Target, a bacterial VapC family toxin from a type II toxin-antitoxin system: MKYLVDTNVCIFLMKNTYPAMTRRFLSMDPSDFYISSVTLYELEYGAEKSKWGERNRNNLMLFLSPFSIIPFDSNDAYYAGKIRNYLEEKGTLIGPYDIQIAAQGLARNMVVLTHNVDEFKRVPDLKTEDWVA

Starting binder, an antibody Fv: VH: DVQLQESGPSLVKPSQTLSLTCSVTGDSVTSYDWSWIRKFPGNRLEYMGYVDIDGDTNYNPSLKSRISITRDTSKNQYYLDLNSVTTEDTATYYCANFWGEYWGQGTLVTVSA VL: DIVLTQSPATLSVTPGNSVSLSCRASQSIGKSLHWYQQKSHESPRLLIKAASELMSGIPSRFSGSGSGTDFTLSINSVETEDFGMYFCQQNYFMLVTFGGGTKLEIK

A model of the two together, with the target as the first chain:
Amino acid sequence: MKYLVDTNVCIFLMKNTYPAMTRRFLSMDPSDFYISSVTLYELEYGAEKSKWGERNRNNLMLFLSPFSIIPFDSNDAYYAGKIRNYLEEKGTLIGPYDIQIAAQGLARNMVVLTHNVDEFKRVPDLKTEDWVA
Amino acid sequence: DVQLQESGPSLVKPSQTLSLTCSVTGDSVTSYDWSWIRKFPGNRLEYMGYVDIDGDTNYNPSLKSRISITRDTSKNQYYLDLNSVTTEDTATYYCANFWGEYWGQGTLVTVSA
Amino acid sequence: DIVLTQSPATLSVTPGNSVSLSCRASQSIGKSLHWYQQKSHESPRLLIKAASELMSGIPSRFSGSGSGTDFTLSINSVETEDFGMYFCQQNYFMLVTFGGGTKLEIK
């Protein structure tokens, strides 16, 4: 099973906010986990904006070391266009970065690991799991 | 440069609380994540836990019921409290930053009746 | 808990020869593996961060390699000041453990 870990779950793991979730990750093969380049962008921005930027960037680089980073490519963009148009027609649009992560989840047949399930479940056929609950 | 120095009792009786202080000079105690590590007889190291720059803590699960790590920004110090000690807690205790760049000299604490 | 197994427990070497010290993790930890040296009556000293990043002030004869579960500290042309204890430490997900150590001693 391939998991795409969203930005908030990455933050929870880096701070060990939910120890049970962290232990579940530790019990699994890191080759099953993927992080979007969109998530990486958000985390890099967060580190750059922080007073503790260098510390946060060092922590980020070490956190990311066992995971695969997936770039947002042209096939992902194709799915993102379809998702955005569908959600606009339904009046249930979600954030632009969430659309990109959802697109990668669909395009690559991955389960999106998120605590924000209500937003991601608006995307048809997208698999989501919330390991915080 | 950052310097660390442990202080506290060298002898503690079983069932008491072991309390140690790490004094930080050369930078603010709020600039790093701060750790306690101990070395048992026989050269085994054990990571005890840390306090981060936000004041949140993360403890070794084997110690979680007994350990408390705190800091005092006005004194530029951070502290270890280990409750209900036994002779198995006899060790050299070190303070260090999380990334291991700066270490105190270590202090031997013996737990005996 | 992530267990780090260091081998050998003791390594005897003639100065001038090269050695490799092994650290194996019970599960994949990416590059979250660090190497420390501790000489008698001294505090630990960080040699290598993140599997392969040599710390400032550490002689270039020290190097680190590996990722995942298998890690190696190499010392090219061991010098007399290199004898002592060597520990690996992991901090994957900020959950920290140490290996049991390797004693490097004169042959």

The site is mostly helical. Target residues F25, L26, P30, L62, F63, P66 and F67 form a hydrophobic patch facing the light chain, while K15, N16, W52 and R55 face the heavy chain. Binder residues carry the prefix H: (heavy) or L: (light), and unprefixed residues belong to the target. Numbering is sequential along each chain.

All structures and binding outcomes here are computer predictions, not measurements. Each step applies one or more swaps to the reference, the best design so far.

## Step 1: L:Q27M

Problem: Is L:Q27M predicted to bind better than the reference, worse, or the same?

Solution: About the same, so the reference stays. In CDR-L1, L:Q27 rests against L26 and hydrogen-bonds to its backbone. Methionine cannot make that bond and only grazes L26, and L:S28 loses contact with P30. These contacts appear to count for little.

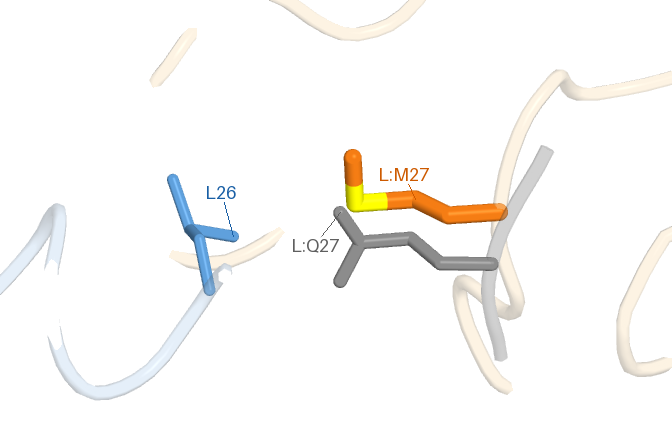
L:Q27M beside L26, with the old side chain gray, the new one orange and target residues blue. Dashes in these pictures mark polar contacts in a single prediction; the description keeps to bonds found in a majority of the models.

## Step 2: L:S32A/L:Y92W

Problem: Is L:S32A/L:Y92W a predicted upgrade for binding?

Solution: Yes, and it becomes the reference. In CDR-L3, L:Y92 lies against L26 and P66. Tryptophan keeps both, reaches P30, F63 and F67, and hydrogen-bonds to the F63 backbone. A broad ring with a hydrogen-bond donor plausibly suits this patch. In CDR-L1, L:A32 contacts L62 as serine does, but without a hydroxyl.

The gain comes despite losing the L:Q27 hydrogen bond and the L:M94 contact with N59. Neither swap is tested alone, so they share the credit.

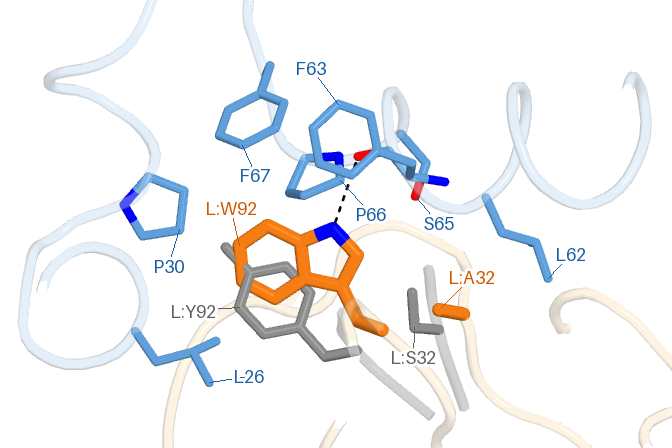
L:S32A/L:Y92W with L26, P30, L62, F63, S65, P66 and F67.

## Step 3: L:F93L

Problem: What happens to predicted affinity when L:F93L is introduced?

Solution: It rises, and the swap is carried forward. In CDR-L3, L:F93 touches L13, T22, F25, L26, F63 and F67. The smaller leucine keeps just T22, L26 and F63, while L:I2 now meets L26 and L:M94 returns to N59. Leucine may sit more comfortably beside the bulky L:W92. Touching more of the target need not mean fitting it better.

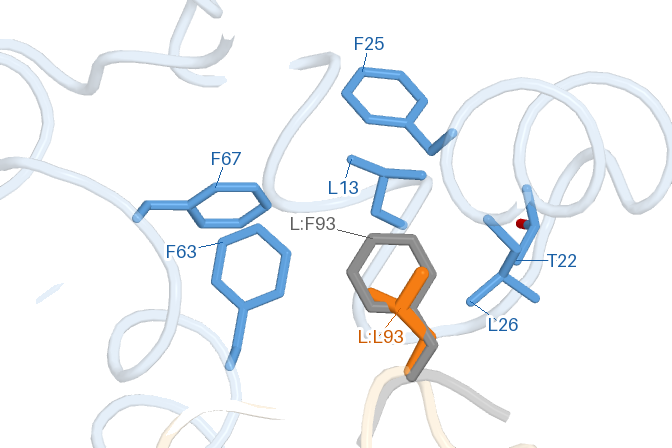
L:F93L with L13, T22, F25, L26, F63 and F67.

## Step 4: H:D33N/L:S28V

Problem: Does H:D33N/L:S28V reduce the binder's predicted hold?

Solution: Yes, and the pair is dropped. In CDR-H1, H:D33 forms a salt bridge with R55, whereas the uncharged asparagine finds no stable partner. L:V28 touches P30 just as serine does, and L:M94 leaves N59. The missing charge pair is the likeliest cause, though the swaps are not separated.

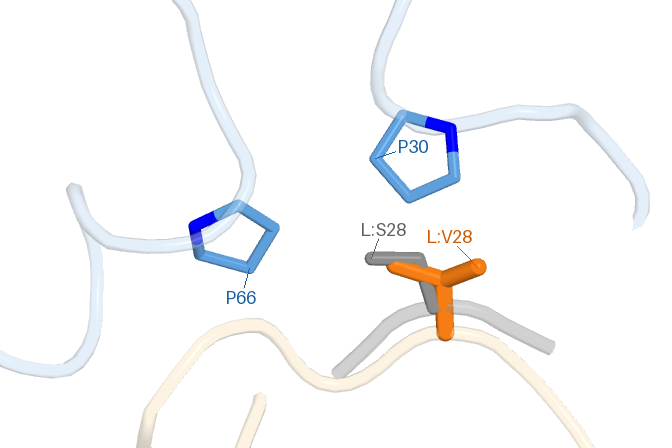
L:S28V with P30 and P66.

## Step 5: H:N58Y

Problem: Should H:N58Y count as a predicted gain of binding?

Solution: No, it loses binding in the model and is set aside. Asparagine and tyrosine at this CDR-H2 position both only brush N16, so the ring adds no real contact. Elsewhere, H:W99 loses the target's N58 and L:M94 loses N59. The bulkier side chain may shift how the binder sits.

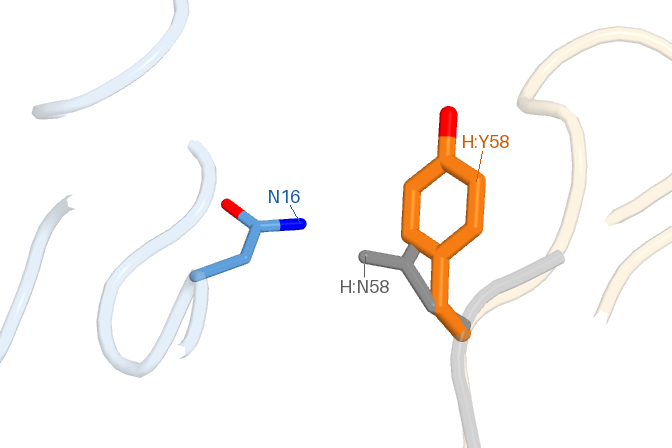
H:N58Y beside N16.

## Step 6: H:D52R/L:L93I

Problem: How does H:D52R/L:L93I compare with the reference in predicted binding?

Solution: It is worse, so the reference stands. In CDR-H2, H:D52 forms a salt bridge with K15. Arginine contacts K15 and hydrogen-bonds to its backbone, but puts like charges together. L:I93 keeps L26 and F63 and trades T22 for F25.

H:I53 also loses R55 and L:M94 loses N59, while L:W92 gains F25 and L:Q27 regains its hydrogen bond. Charge reversal is a plausible cause, but isoleucine may contribute.

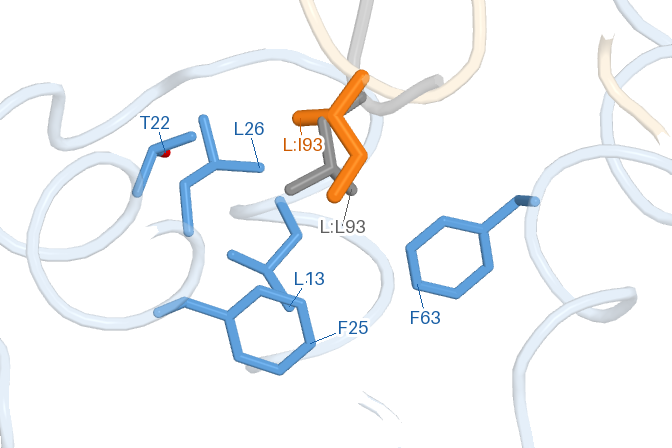
L:L93I with L13, T22, F25, L26 and F63.

## Step 7: L:I29N/L:L93V

Problem: Does the model see L:I29N/L:L93V as an upgrade?

Solution: No, it is a downgrade, and neither swap is kept. The shorter L:V93 retains L26 and F63 but misses T22. In CDR-L1, L:N29 skims S65 and P66, as isoleucine does. L:I2 leaves L26, while the L:W92 contact with F25 and the L:Q27 hydrogen bond appear again. Either the shorter reach at L:93 or the new polarity at L:29 could be responsible.

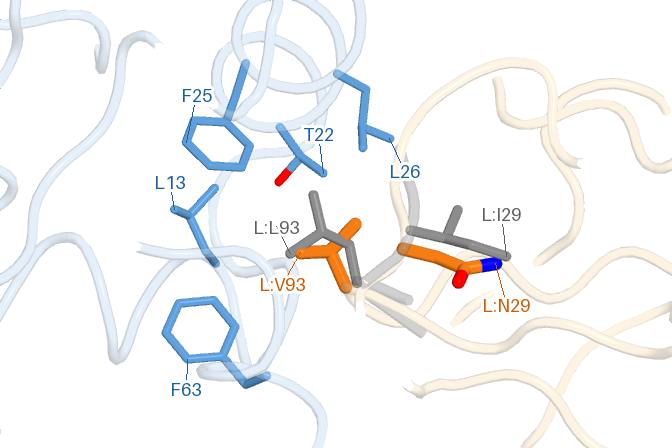
L:I29N/L:L93V with L13, T22, F25, L26 and F63.

## Step 8: H:S31N/L:K31I

Problem: Where does H:S31N/L:K31I take predicted affinity?

Solution: Upward, making this the new reference. In CDR-L1, L:K31 touches S65 and hydrogen-bonds to it through its own backbone. Isoleucine preserves both interactions and adds M61 and L62, nonpolar neighbours that should suit it better than they suit lysine. In CDR-H1, H:S31 hardly reaches W52, but the longer asparagine settles against it. L:I2 loses L26, and either swap, or both, may supply the gain.

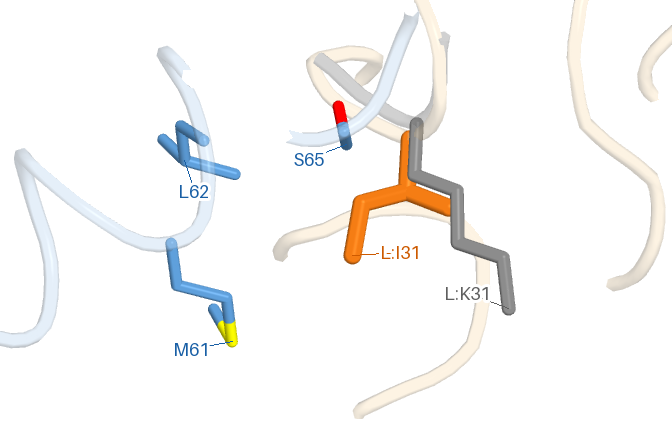
L:K31I with M61, L62 and S65.

## Step 9: L:I29Q

Problem: Is L:I29Q expected to weaken the hold on the target?

Solution: Yes, the predicted hold weakens, and the swap is discarded. Both side chains make only glancing contact with S65 and P66, and L:Q27 even regains its packing and hydrogen bond with L26. The contacts do not explain the loss. Isoleucine may support CDR-L1 from within, a job poorly suited to polar glutamine.

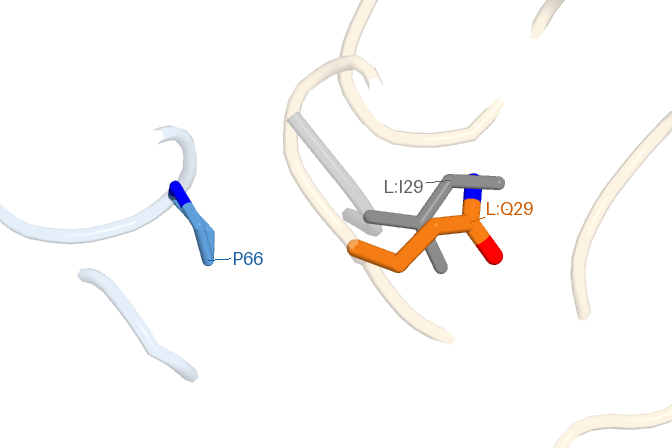
L:I29Q near P66.

## Step 10: H:I53V/L:I29V

Problem: Is H:I53V/L:I29V a gain-of-binding variant in the model?

Solution: No, predicted binding is about neutral, and the reference stays. In CDR-H2, H:V53 lies against W52 and R55 as isoleucine does. L:V29 remains at the fringe of S65 and P66, and L:I2 picks up L26. Both swaps keep a branched hydrophobic side chain, which probably explains the tolerance.

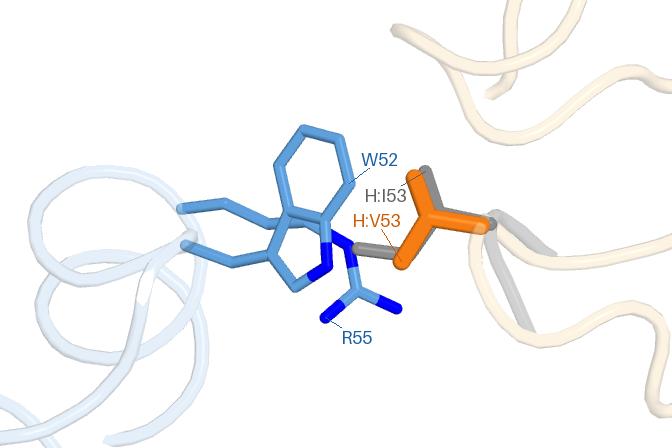
H:I53V with W52 and R55.

## Step 11: L:I29R

Problem: Does L:I29R leave predicted binding better, worse, or the same?

Solution: Worse, and it is not kept. Arginine extends the faint contacts with S65 and P66 to L26 and P30 without packing firmly on any. L:Q27 gains a hydrogen bond to the backbone of the target's S27, and L:L93 reaches L13, yet these do not compensate. The result fits the idea that L:29 needs a compact nonpolar residue to support its loop.

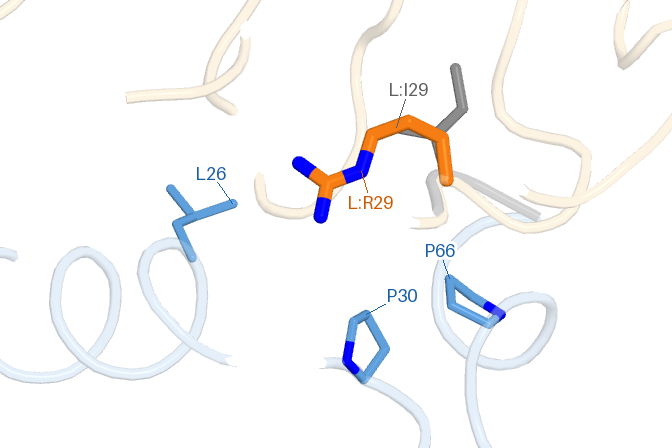
L:I29R with L26, P30 and P66.

## Step 12: L:G30D/L:H34V

Problem: Is L:G30D/L:H34V an upgrade in predicted binding?

Solution: No, it is a large downgrade and is rejected. In the reference, L:G30 sits lightly by S65 and P66, and L:H34 by L62. The variant cannot be placed reliably on the target, so there are no new contacts to read. Aspartate may crowd a space that suits glycine, or valine may disturb the support beneath the loops, but both ideas are guesses.

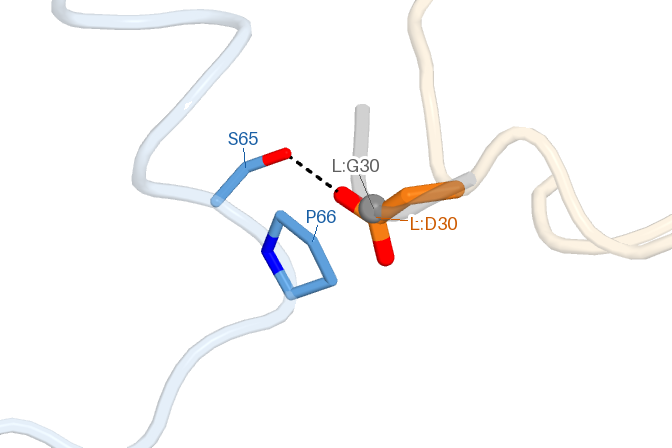
L:G30D with S65 and P66.

## Step 13: H:I53V/L:Q27F

Problem: How does predicted affinity respond to H:I53V/L:Q27F?

Solution: It falls, and the reference is retained. L:Q27 only grazes L26, M28 and P30, whereas phenylalanine presses against F25, L26 and P30. H:V53 keeps W52 and R55, L:I2 gains L26, and L:L93 gains L13.

However, L:W92 loses P30, L:I31 loses L62, and the salt bridge between H:D54 and K15 breaks. Since H:I53V is tolerated in step 10, the new ring is the likelier cause, perhaps by displacing more useful contacts.

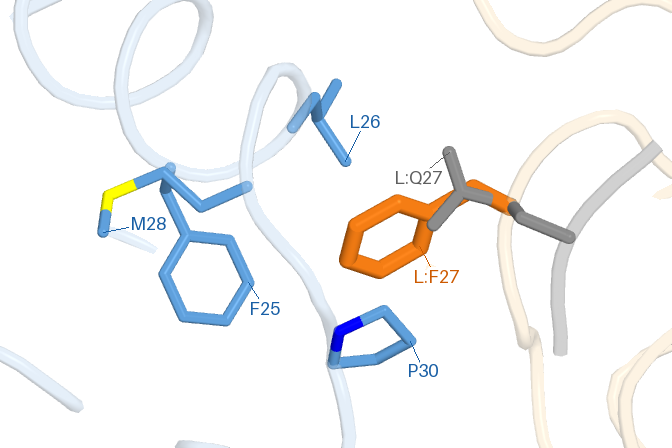
L:Q27F with F25, L26, M28 and P30.

## Step 14: L:N91S

Problem: Does L:N91S loosen the predicted hold?

Solution: No, the modelled hold is essentially unaffected, and the reference stays. Asparagine and serine at this CDR-L3 position both make marginal contact with L62, and L:I2 gains L26. Exchanging small polar residues here seems to matter little.

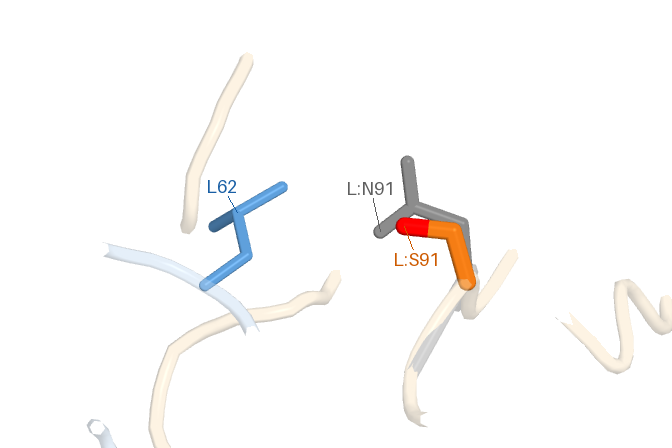
L:N91S beside L62.

## What this target wants

The best design is the reference from step 8. It carries H:S31N/L:K31I/L:S32A/L:Y92W/L:F93L and is predicted to bind far better than the start, with a confidently modelled interface.

Final binder: VH: DVQLQESGPSLVKPSQTLSLTCSVTGDSVTNYDWSWIRKFPGNRLEYMGYVDIDGDTNYNPSLKSRISITRDTSKNQYYLDLNSVTTEDTATYYCANFWGEYWGQGTLVTVSA VL: DIVLTQSPATLSVTPGNSVSLSCRASQSIGIALHWYQQKSHESPRLLIKAASELMSGIPSRFSGSGSGTDFTLSINSVETEDFGMYFCQQNWLMLVTFGGGTKLEIK

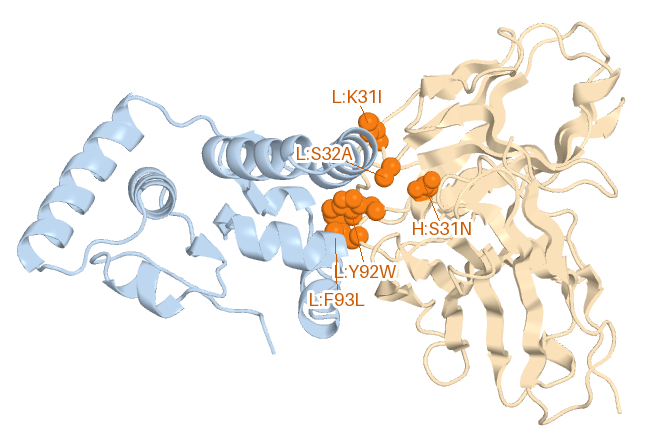
The whole final complex, with the target pale blue, the binder pale orange and side chains that differ from the start as orange spheres.

On the light chain, the predictions favor nonpolar side chains fitted to the hydrophobic patch. Tryptophan at L:92 spans L26, P30, F63, P66 and F67, and leucine is preferred to phenylalanine at L:93, against F25, L26 and F63. Isoleucine at L:31 and alanine at L:32 cover L62, while L:L95 touches L26.

On the heavy chain, they favor keeping the aspartates, with H:D33 opposite R55 and H:D52 and H:D54 near K15. The final model shows salt bridges from H:D33 and H:D54. Asparagines at H:31 and H:58 meet W52 and N16, isoleucine or valine serves at H:53, and H:W99 rests on L62.

The predictions disfavor polar or charged residues at L:29 and tyrosine at H:58. With less certainty, because these swaps come in pairs, they also argue against removing the heavy chain's negative charges, placing phenylalanine at L:27, or using isoleucine or valine at L:93. The combination L:G30D/L:H34V is the clearest one to avoid.